Substitutions in a nanobody designed against a Pseudomonas DUF3077 domain-containing protein

The target, a DUF3077 domain-containing protein from Pseudomonas: MSLPKPCQQLSRDLREAAALLKWASIDLLRIAETLLTQGDETGANEIMTMALNYHDMEVKLLSYSDEVGDGKISRAEKQ

The starting nanobody, numbered sequentially along its chain: QVQLVESGGGLVQAGGSLRLSCTASGYIFSRALMAWYRQAPGKERELVAAILPTGSAVYADSVKGRFTISRDNTKNTVSLQMDSLKPEDTAVYYCNALAIARGTGRSVQFWGQGTQVTVSS

The two are predicted to dock like this:
Amino acid sequence: MSLPKPCQQLSRDLREAAALLKWASIDLLRIAETLLTQGDETGANEIMTMALNYHDMEVKLLSYSDEVGDGKISRAEKQ
Amino acid sequence: QVQLVESGGGLVQAGGSLRLSCTASGYIFSRALMAWYRQAPGKERELVAAILPTGSAVYADSVKGRFTISRDNTKNTVSLQMDSLKPEDTAVYYCNALAIARGTGRSVQFWGQGTQVTVSS
């Protein structure tokens, strides 16, 4: 059983946004490591906190994408 | 209440290895940034390594290539494998969990009581 096209697009959009957050969190960890090497532990901790926030949002968006796939979230159509 | 319990510290000869382990209670572990810090006598506490829930990790420059942080979210355990140990690695090692308070975006930290690592030459 396939999803309606608007729901397929919503699921894809959610996964794409989650992927952007995933890669951003990885890049933020790289920045944090550079700051540690420079002796800026406070800055590194701030960046690691940001990376964790991005990870939390990634997980949430993937959960919503799964709910779209399960039919628990759908896109309303105006008619 | 989050509790962090460290184990695995001890006395080891230079060049040797130790594996630290930290077990956390509660749901917060699977969503937390886990870290190891250390504090040597007369020095400030410093970050050694940290690991995201996904397994992506960062290391202090002084331990890169020698230490490996890992986590097992099913056992609520974070570990630090310490190889090629040097006398300057002698310190109390602390497990740390950094979590985001639900609905606020603010971070909160939890600390273990620490475990002593002593590296003799």

Nothing here was measured, and all structures and outcomes are computed predictions.

The first mutant changed binder leucine 33, in CDR1, to phenylalanine and was predicted to be deleterious. The leucine had rested against target Met48 and Leu52, whereas the mutant could not be placed reliably on the target. A rigid aromatic ring may have fitted that hydrophobic patch less well. The starting design remained the template, meaning the best design so far and the basis for the next mutant.

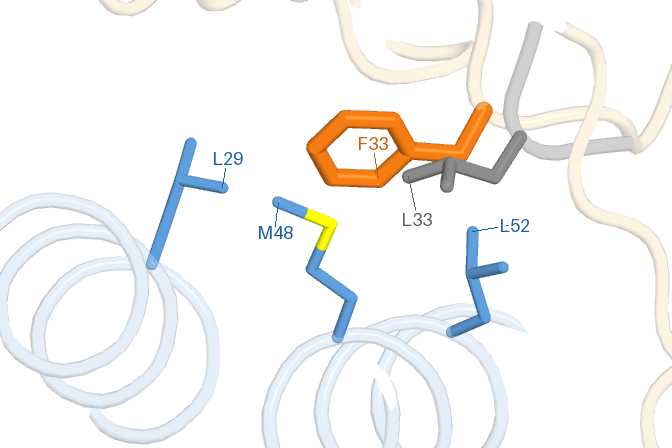
Binder leucine 33 to phenylalanine near target Leu29, Met48 and Leu52, with the old side chain gray, the new one orange and target residues blue. Dashes in these pictures mark polar contacts in a single prediction; the description keeps to bonds found in a majority of the models.

Changing binder threonine 54 to glutamine, in CDR2, was expected to enhance affinity. Threonine had only grazed target His55, and glutamine lay against it. An unbranched polar side chain may have suited this spot better than a beta-branched one, although the structural evidence was thin. This mutant became the template.

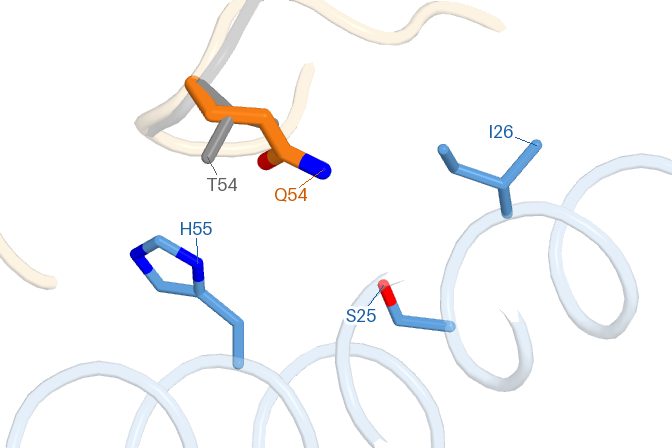
Binder threonine 54 to glutamine, with target Ser25, Ile26 and His55.

Binder arginine 31 to lysine, in CDR1, ranked worse and was dropped. Arginine had formed a salt bridge with target Asp56 in the starting design, though in this template it only brushed Asp56 and target Leu52. Lysine kept just the slight touch on Leu52. Elsewhere, binder Gln54 gained a hydrogen bond to target His55, while binder Tyr37 lost its own to target Asn45. Positive charge alone seemed insufficient, perhaps because arginine reaches farther.

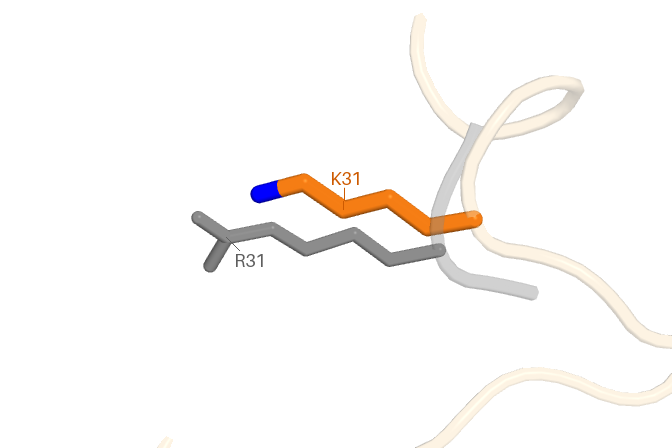
Binder arginine 31 to lysine, with no target residue near enough to be drawn.

With binder leucine 33 changed to tryptophan, the design scored far below the template. In place of the leucine's fit against target Met48 and Leu52, there was no trustworthy binding arrangement. Tryptophan is larger still than phenylalanine, which suggested that this position had little room for a ring.

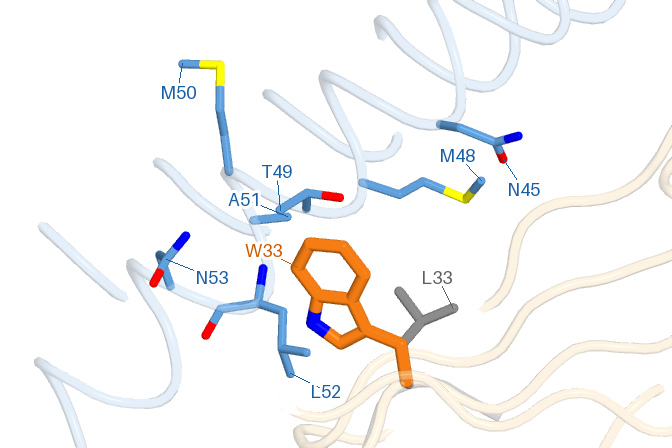
Binder leucine 33 to tryptophan, overlaid on the template's pose, with target Asn45 and the stretch from Met48 to Asn53.

Binder leucine 98 to methionine, in CDR3, was predicted to be beneficial. Leucine had made only glancing contact with target Thr49 and Leu52, but methionine settled against target Met48 and Thr49. The backbone of binder Gly105 also gained a hydrogen bond to target Asn53. Methionine is longer and more flexible than leucine, so it probably closed a gap while keeping the surface nonpolar. It joined Gln54 in the template.

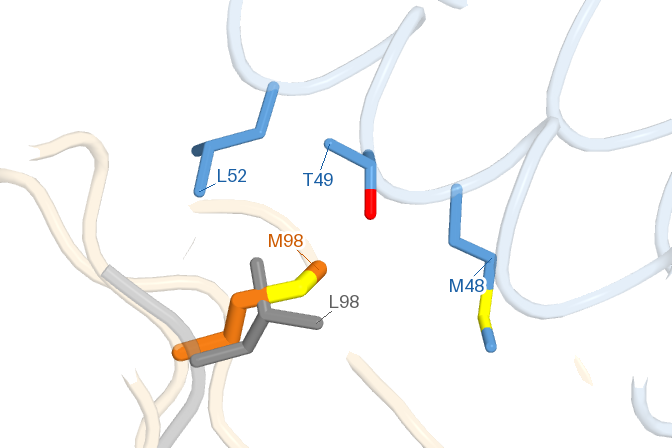
Binder leucine 98 to methionine, with target Met48, Thr49 and Leu52.

On this updated template, binder leucine 33 to phenylalanine ranked far worse. Leucine had again been in contact with target Met48 and Leu52, and the mutant's placement was again too uncertain to interpret. Having methionine at binder position 98 had not made the ring acceptable.

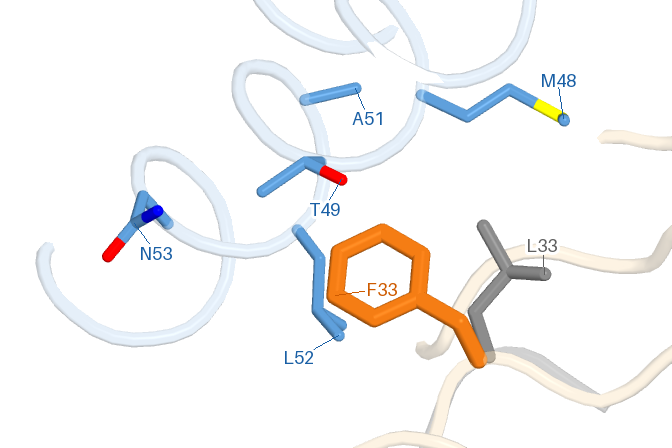
Binder leucine 33 to phenylalanine, overlaid on the template's pose, with target Met48, Thr49, Ala51, Leu52 and Asn53.

The substitution of binder tyrosine 59 to histidine, in CDR2, was predicted to be neutral. Both residues formed a hydrogen bond to target Glu33 through their backbone, which likely explained why the side chain made so little difference. The template kept its tyrosine.

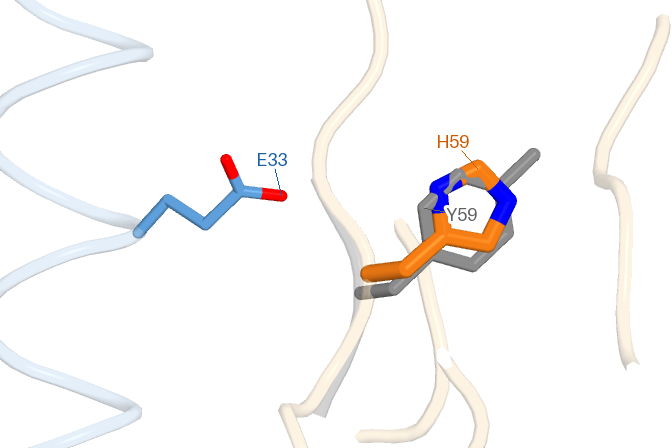
Binder tyrosine 59 to histidine, with target Glu33.

Next door in CDR2, binder valine 58 to methionine scored above the template. Valine had reached target Leu29 and Glu33. Methionine kept those and extended to target Ala32, Leu36 and Met48, although binder Met98 gave up its contact with Met48. The long, flexible chain appeared to fill a largely hydrophobic space that valine was too short to occupy. The template now carried Gln54, Met58 and Met98.

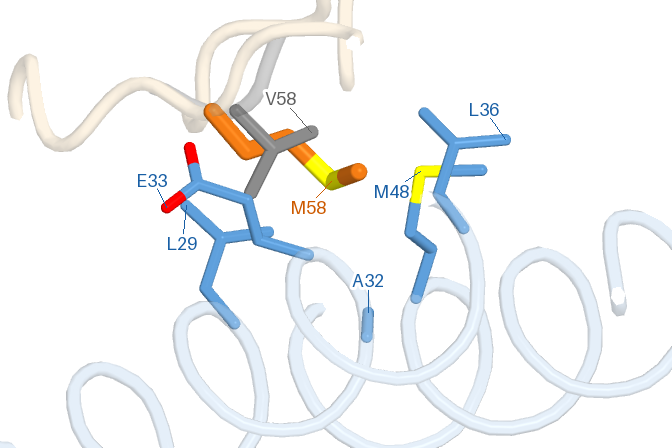
Binder valine 58 to methionine, with target Leu29, Ala32, Glu33, Leu36 and Met48.

Binder alanine 32 to leucine, in CDR1, ranked level with the template and was not kept. Either side chain only skimmed target Leu52, so the added hydrophobic bulk apparently found nothing to fill. Contacts changed elsewhere without a net effect: binder Ser107 gained a hydrogen bond to target Thr49, for example, and binder Leu52 traded target Leu52 for Ser25.

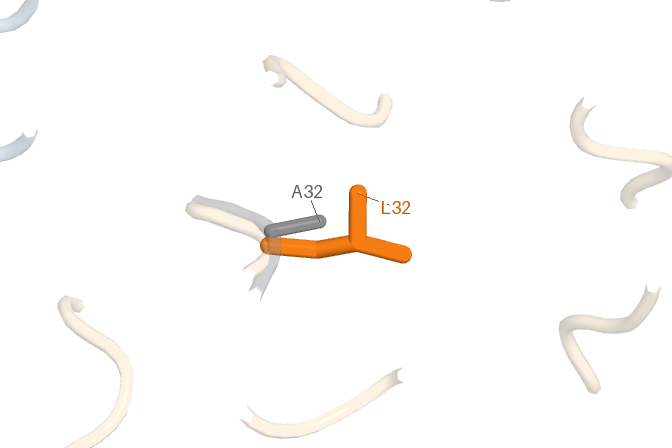
Binder alanine 32 to leucine, with no target residue within drawing range.

Taking binder methionine 58 to tyrosine was expected to reduce affinity sharply. Tyrosine still met target Leu29 and Glu33, hydrogen bonding to the latter, and added Arg30, but it lost Ala32, Leu36 and Met48. The nanobody shifted, forming a salt bridge from its Arg45 to target Glu41 while breaking the hydrogen bonds from binder Tyr37 to target Asn45 and from the binder Leu47 backbone to Glu41. The stiff ring probably could not follow methionine's path, and the new polar contacts did not compensate.

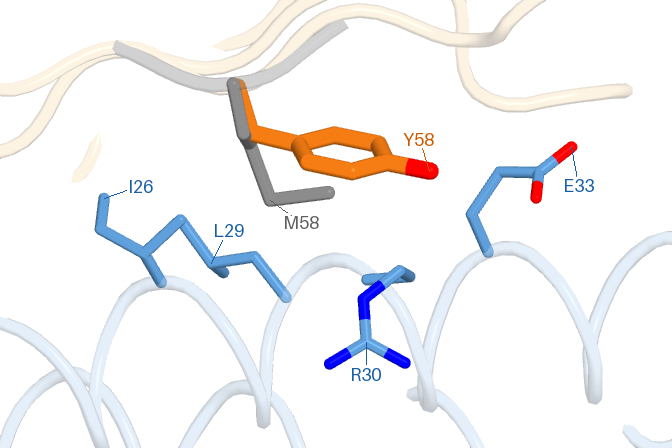
Binder methionine 58 to tyrosine, with the template overlaid on the new pose and target Ile26, Leu29, Arg30 and Glu33 shown.

Binder leucine 33 to phenylalanine, now tried alongside Met58, was predicted to be strongly deleterious. This time there was a pose to inspect, in which the ring kept target Met48 and Leu52 and added Leu29. Despite small gains elsewhere, binder Leu52 lost its contacts with target Ala51 and Leu52, and binder Leu47 no longer rested against target Glu41. The ring seemed to make room for itself at the expense of other binder residues.

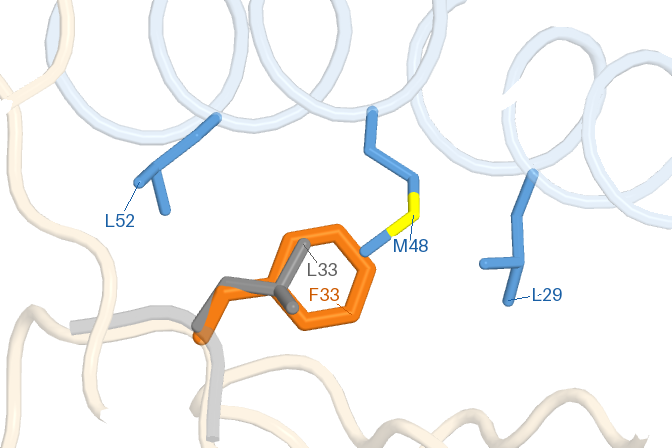
Binder leucine 33 to phenylalanine, with target Leu29, Met48 and Leu52.

The mutant with binder alanine 50 changed to aspartate, in CDR2, scored far below the template. Alanine had sat just within reach of target Met48. With aspartate the nanobody adopted a different pose, in which the new residue formed salt bridges to target Arg12 and Arg15. Burying a negative charge beside Met48 would be costly, so those salt bridges more likely reflected the loss of the original arrangement than a useful alternative.

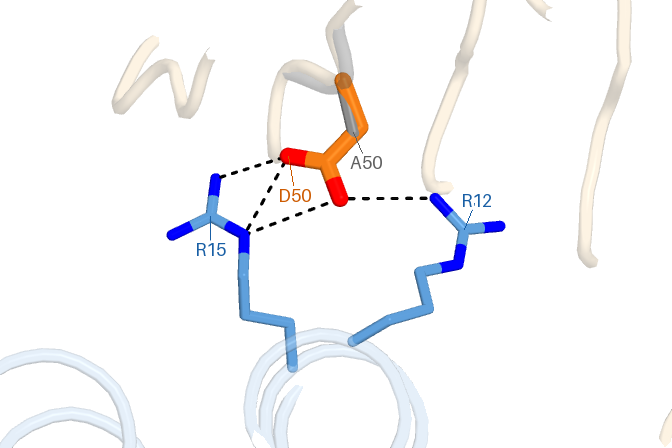
Binder alanine 50 to aspartate, with the template overlaid on the new pose and target Arg12 and Arg15 shown.

Binder proline 53 to serine, also in CDR2, ranked much worse. Proline had nestled against target Leu52 and His55, whereas serine hydrogen bonded to His55 through both backbone and side chain. The pose moved, and the binder lost its Arg31 salt bridge to target Asp56, its Tyr37 hydrogen bond to target Asn45 and its Leu47 backbone bond to target Glu41. Proline presumably supplied both a nonpolar surface and a stiff loop, and serine offered neither.

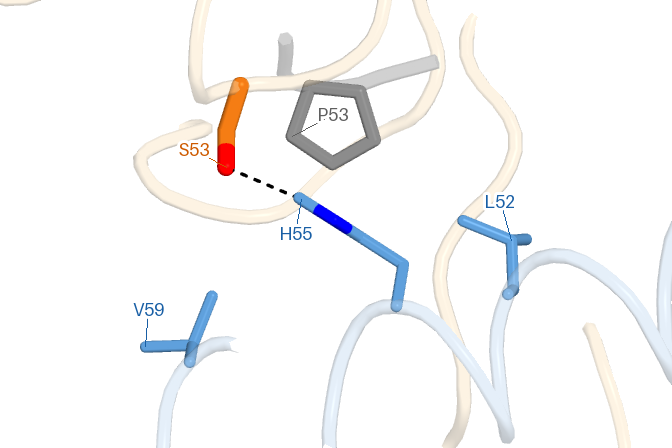
Binder proline 53 to serine, with target Leu52, His55 and Val59.

One position earlier, binder leucine 52 to proline was expected to reduce affinity greatly. Leucine had spanned target Leu29, Ala51 and Leu52, and proline retained only Leu29. Binder Met58 also lost target Leu29, binder Leu47 lost target Met48, and the hydrogen bond from binder Tyr37 to target Asn45 disappeared. Proline was probably too short to cover the hydrophobic patch, and it may also have distorted the loop.

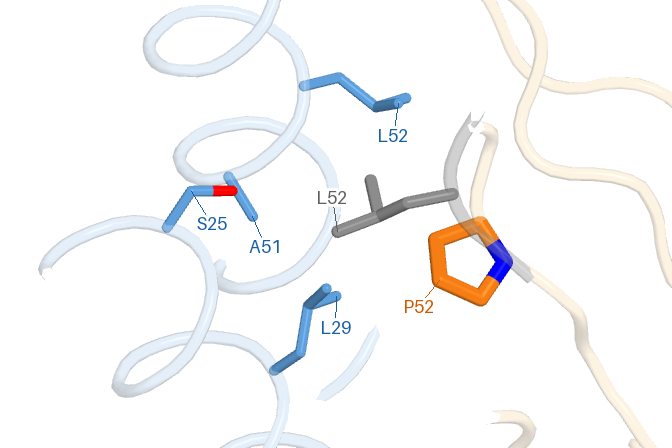
Binder leucine 52 to proline, with target Ser25, Leu29, Ala51 and Leu52.

In CDR3, binder isoleucine 100 to leucine was predicted to be neutral and was not carried forward. Both isomers lay against target Leu52 and Asn53, and leucine also reached Asp56. Among other small changes, binder Met98 exchanged target Leu52 for Met48. The position appeared to accept either branching pattern at this size.

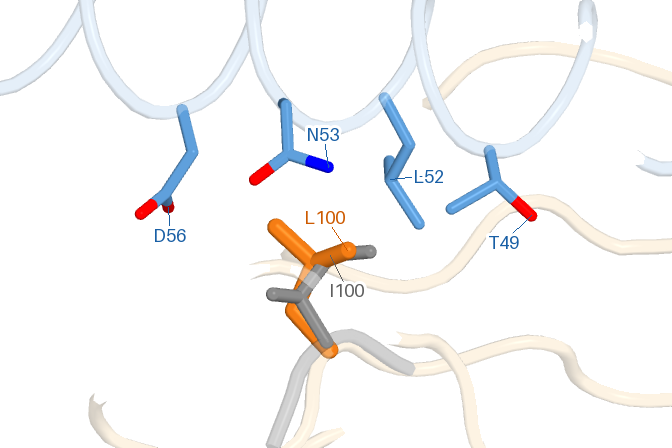
Binder isoleucine 100 to leucine, with target Thr49, Leu52, Asn53 and Asp56.

Shortening binder glutamine 54 to asparagine scored about even with the template, so glutamine stayed. In this background, both amides made only faint contact with target Ser25, Ile26 and His55. Glutamine's extra length therefore seemed dispensable, and its contact with His55 did not fully explain the earlier gain over threonine.

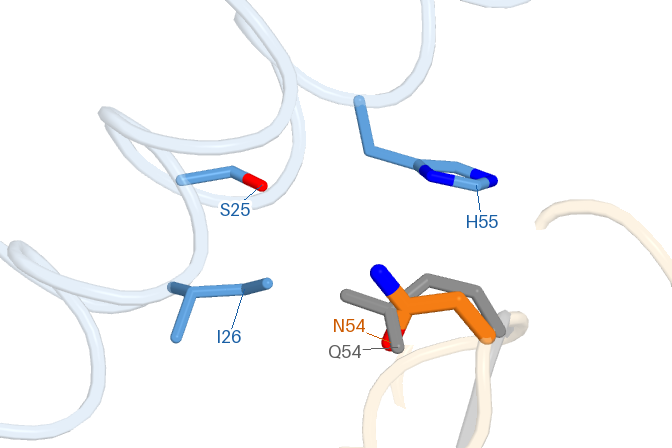
Binder glutamine 54 to asparagine, with target Ser25, Ile26 and His55.

Binder tyrosine 59 to phenylalanine was expected to leave affinity essentially unchanged, and it was not adopted. The backbone hydrogen bond to target Glu33 survived removal of the hydroxyl group. Together with the histidine mutant, this suggested that the position contributed mainly through its main chain.

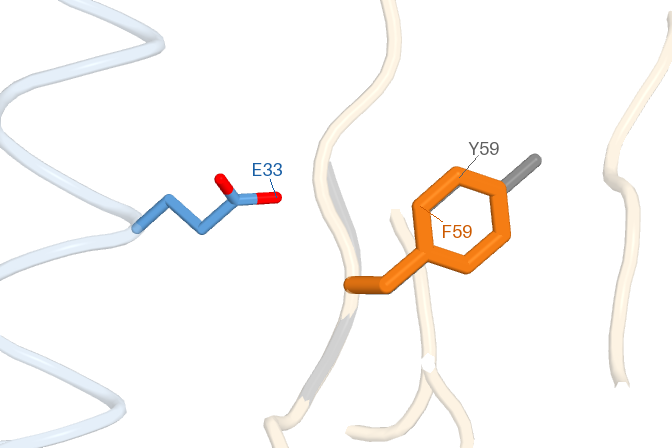
Binder tyrosine 59 to phenylalanine, with target Glu33.

Binder leucine 52 to methionine ranked about the same as the template, which kept its leucine. Methionine covered the same target residues, Leu29, Ala51 and Leu52. Unlike valine 58 and leucine 98 in the binder, this leucine apparently left no gap for a longer chain to fill.

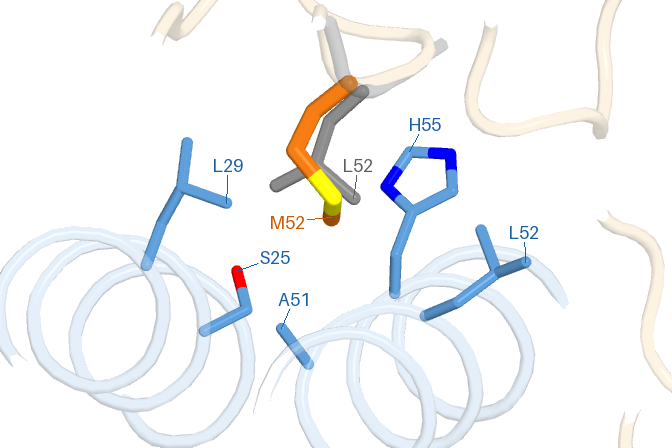
Binder leucine 52 to methionine, with target Ser25, Leu29, Ala51, Leu52 and His55.

The best design overall combined threonine 54 to glutamine, valine 58 to methionine and leucine 98 to methionine. It ranked far better than the starting nanobody, and its interface was predicted with confidence.

Its sequence was: QVQLVESGGGLVQAGGSLRLSCTASGYIFSRALMAWYRQAPGKERELVAAILPQGSAMYADSVKGRFTISRDNTKNTVSLQMDSLKPEDTAVYYCNAMAIARGTGRSVQFWGQGTQVTVSS

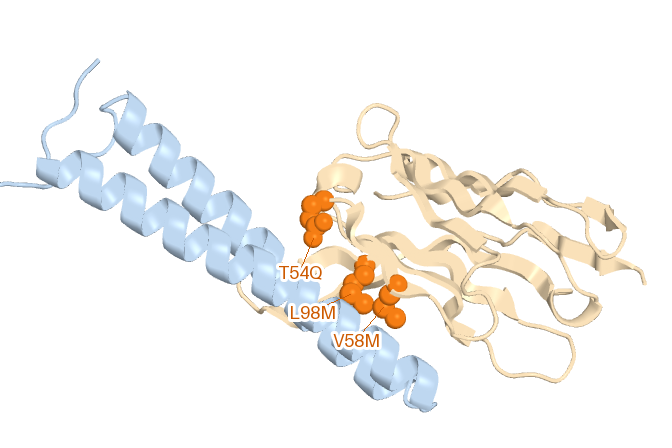
The final complex, with the target pale blue, the binder pale orange and the side chains that differ from the start as orange spheres.

Overall, the predictions favored aliphatic side chains and methionines fitted closely to the target's helical surface around Leu29, Leu36, Met48 and Leu52. In the binder, that meant leucine at 33, leucine or methionine at 52, proline at 53, isoleucine or leucine at 100, and methionine at 58 and 98, where extra reach appeared to help. Binder Leu47, in the framework, also covered target Leu36 and Met48.

Polar contacts surrounded this core in the final model. Binder Arg31 paired with target Asp56, and binder Lys64 with target Glu33. Binder Tyr37 hydrogen bonded to target Asn45, and the backbones of binder Leu47, Tyr59 and Gly105 bonded to target Glu41, Glu33 and Asn53, respectively. Binder position 54 did well with either amide, while positions 32 and 59 tolerated the substitutions tried.

The predictions argued against aromatic rings at binder positions 33 and 58, aspartate at 50, proline at 52, serine at 53 and lysine at 31. New hydrogen bonds or salt bridges did not rescue mutants that disturbed the hydrophobic fit, so the favored approach was to fill gaps with flexible nonpolar side chains while preserving the pose.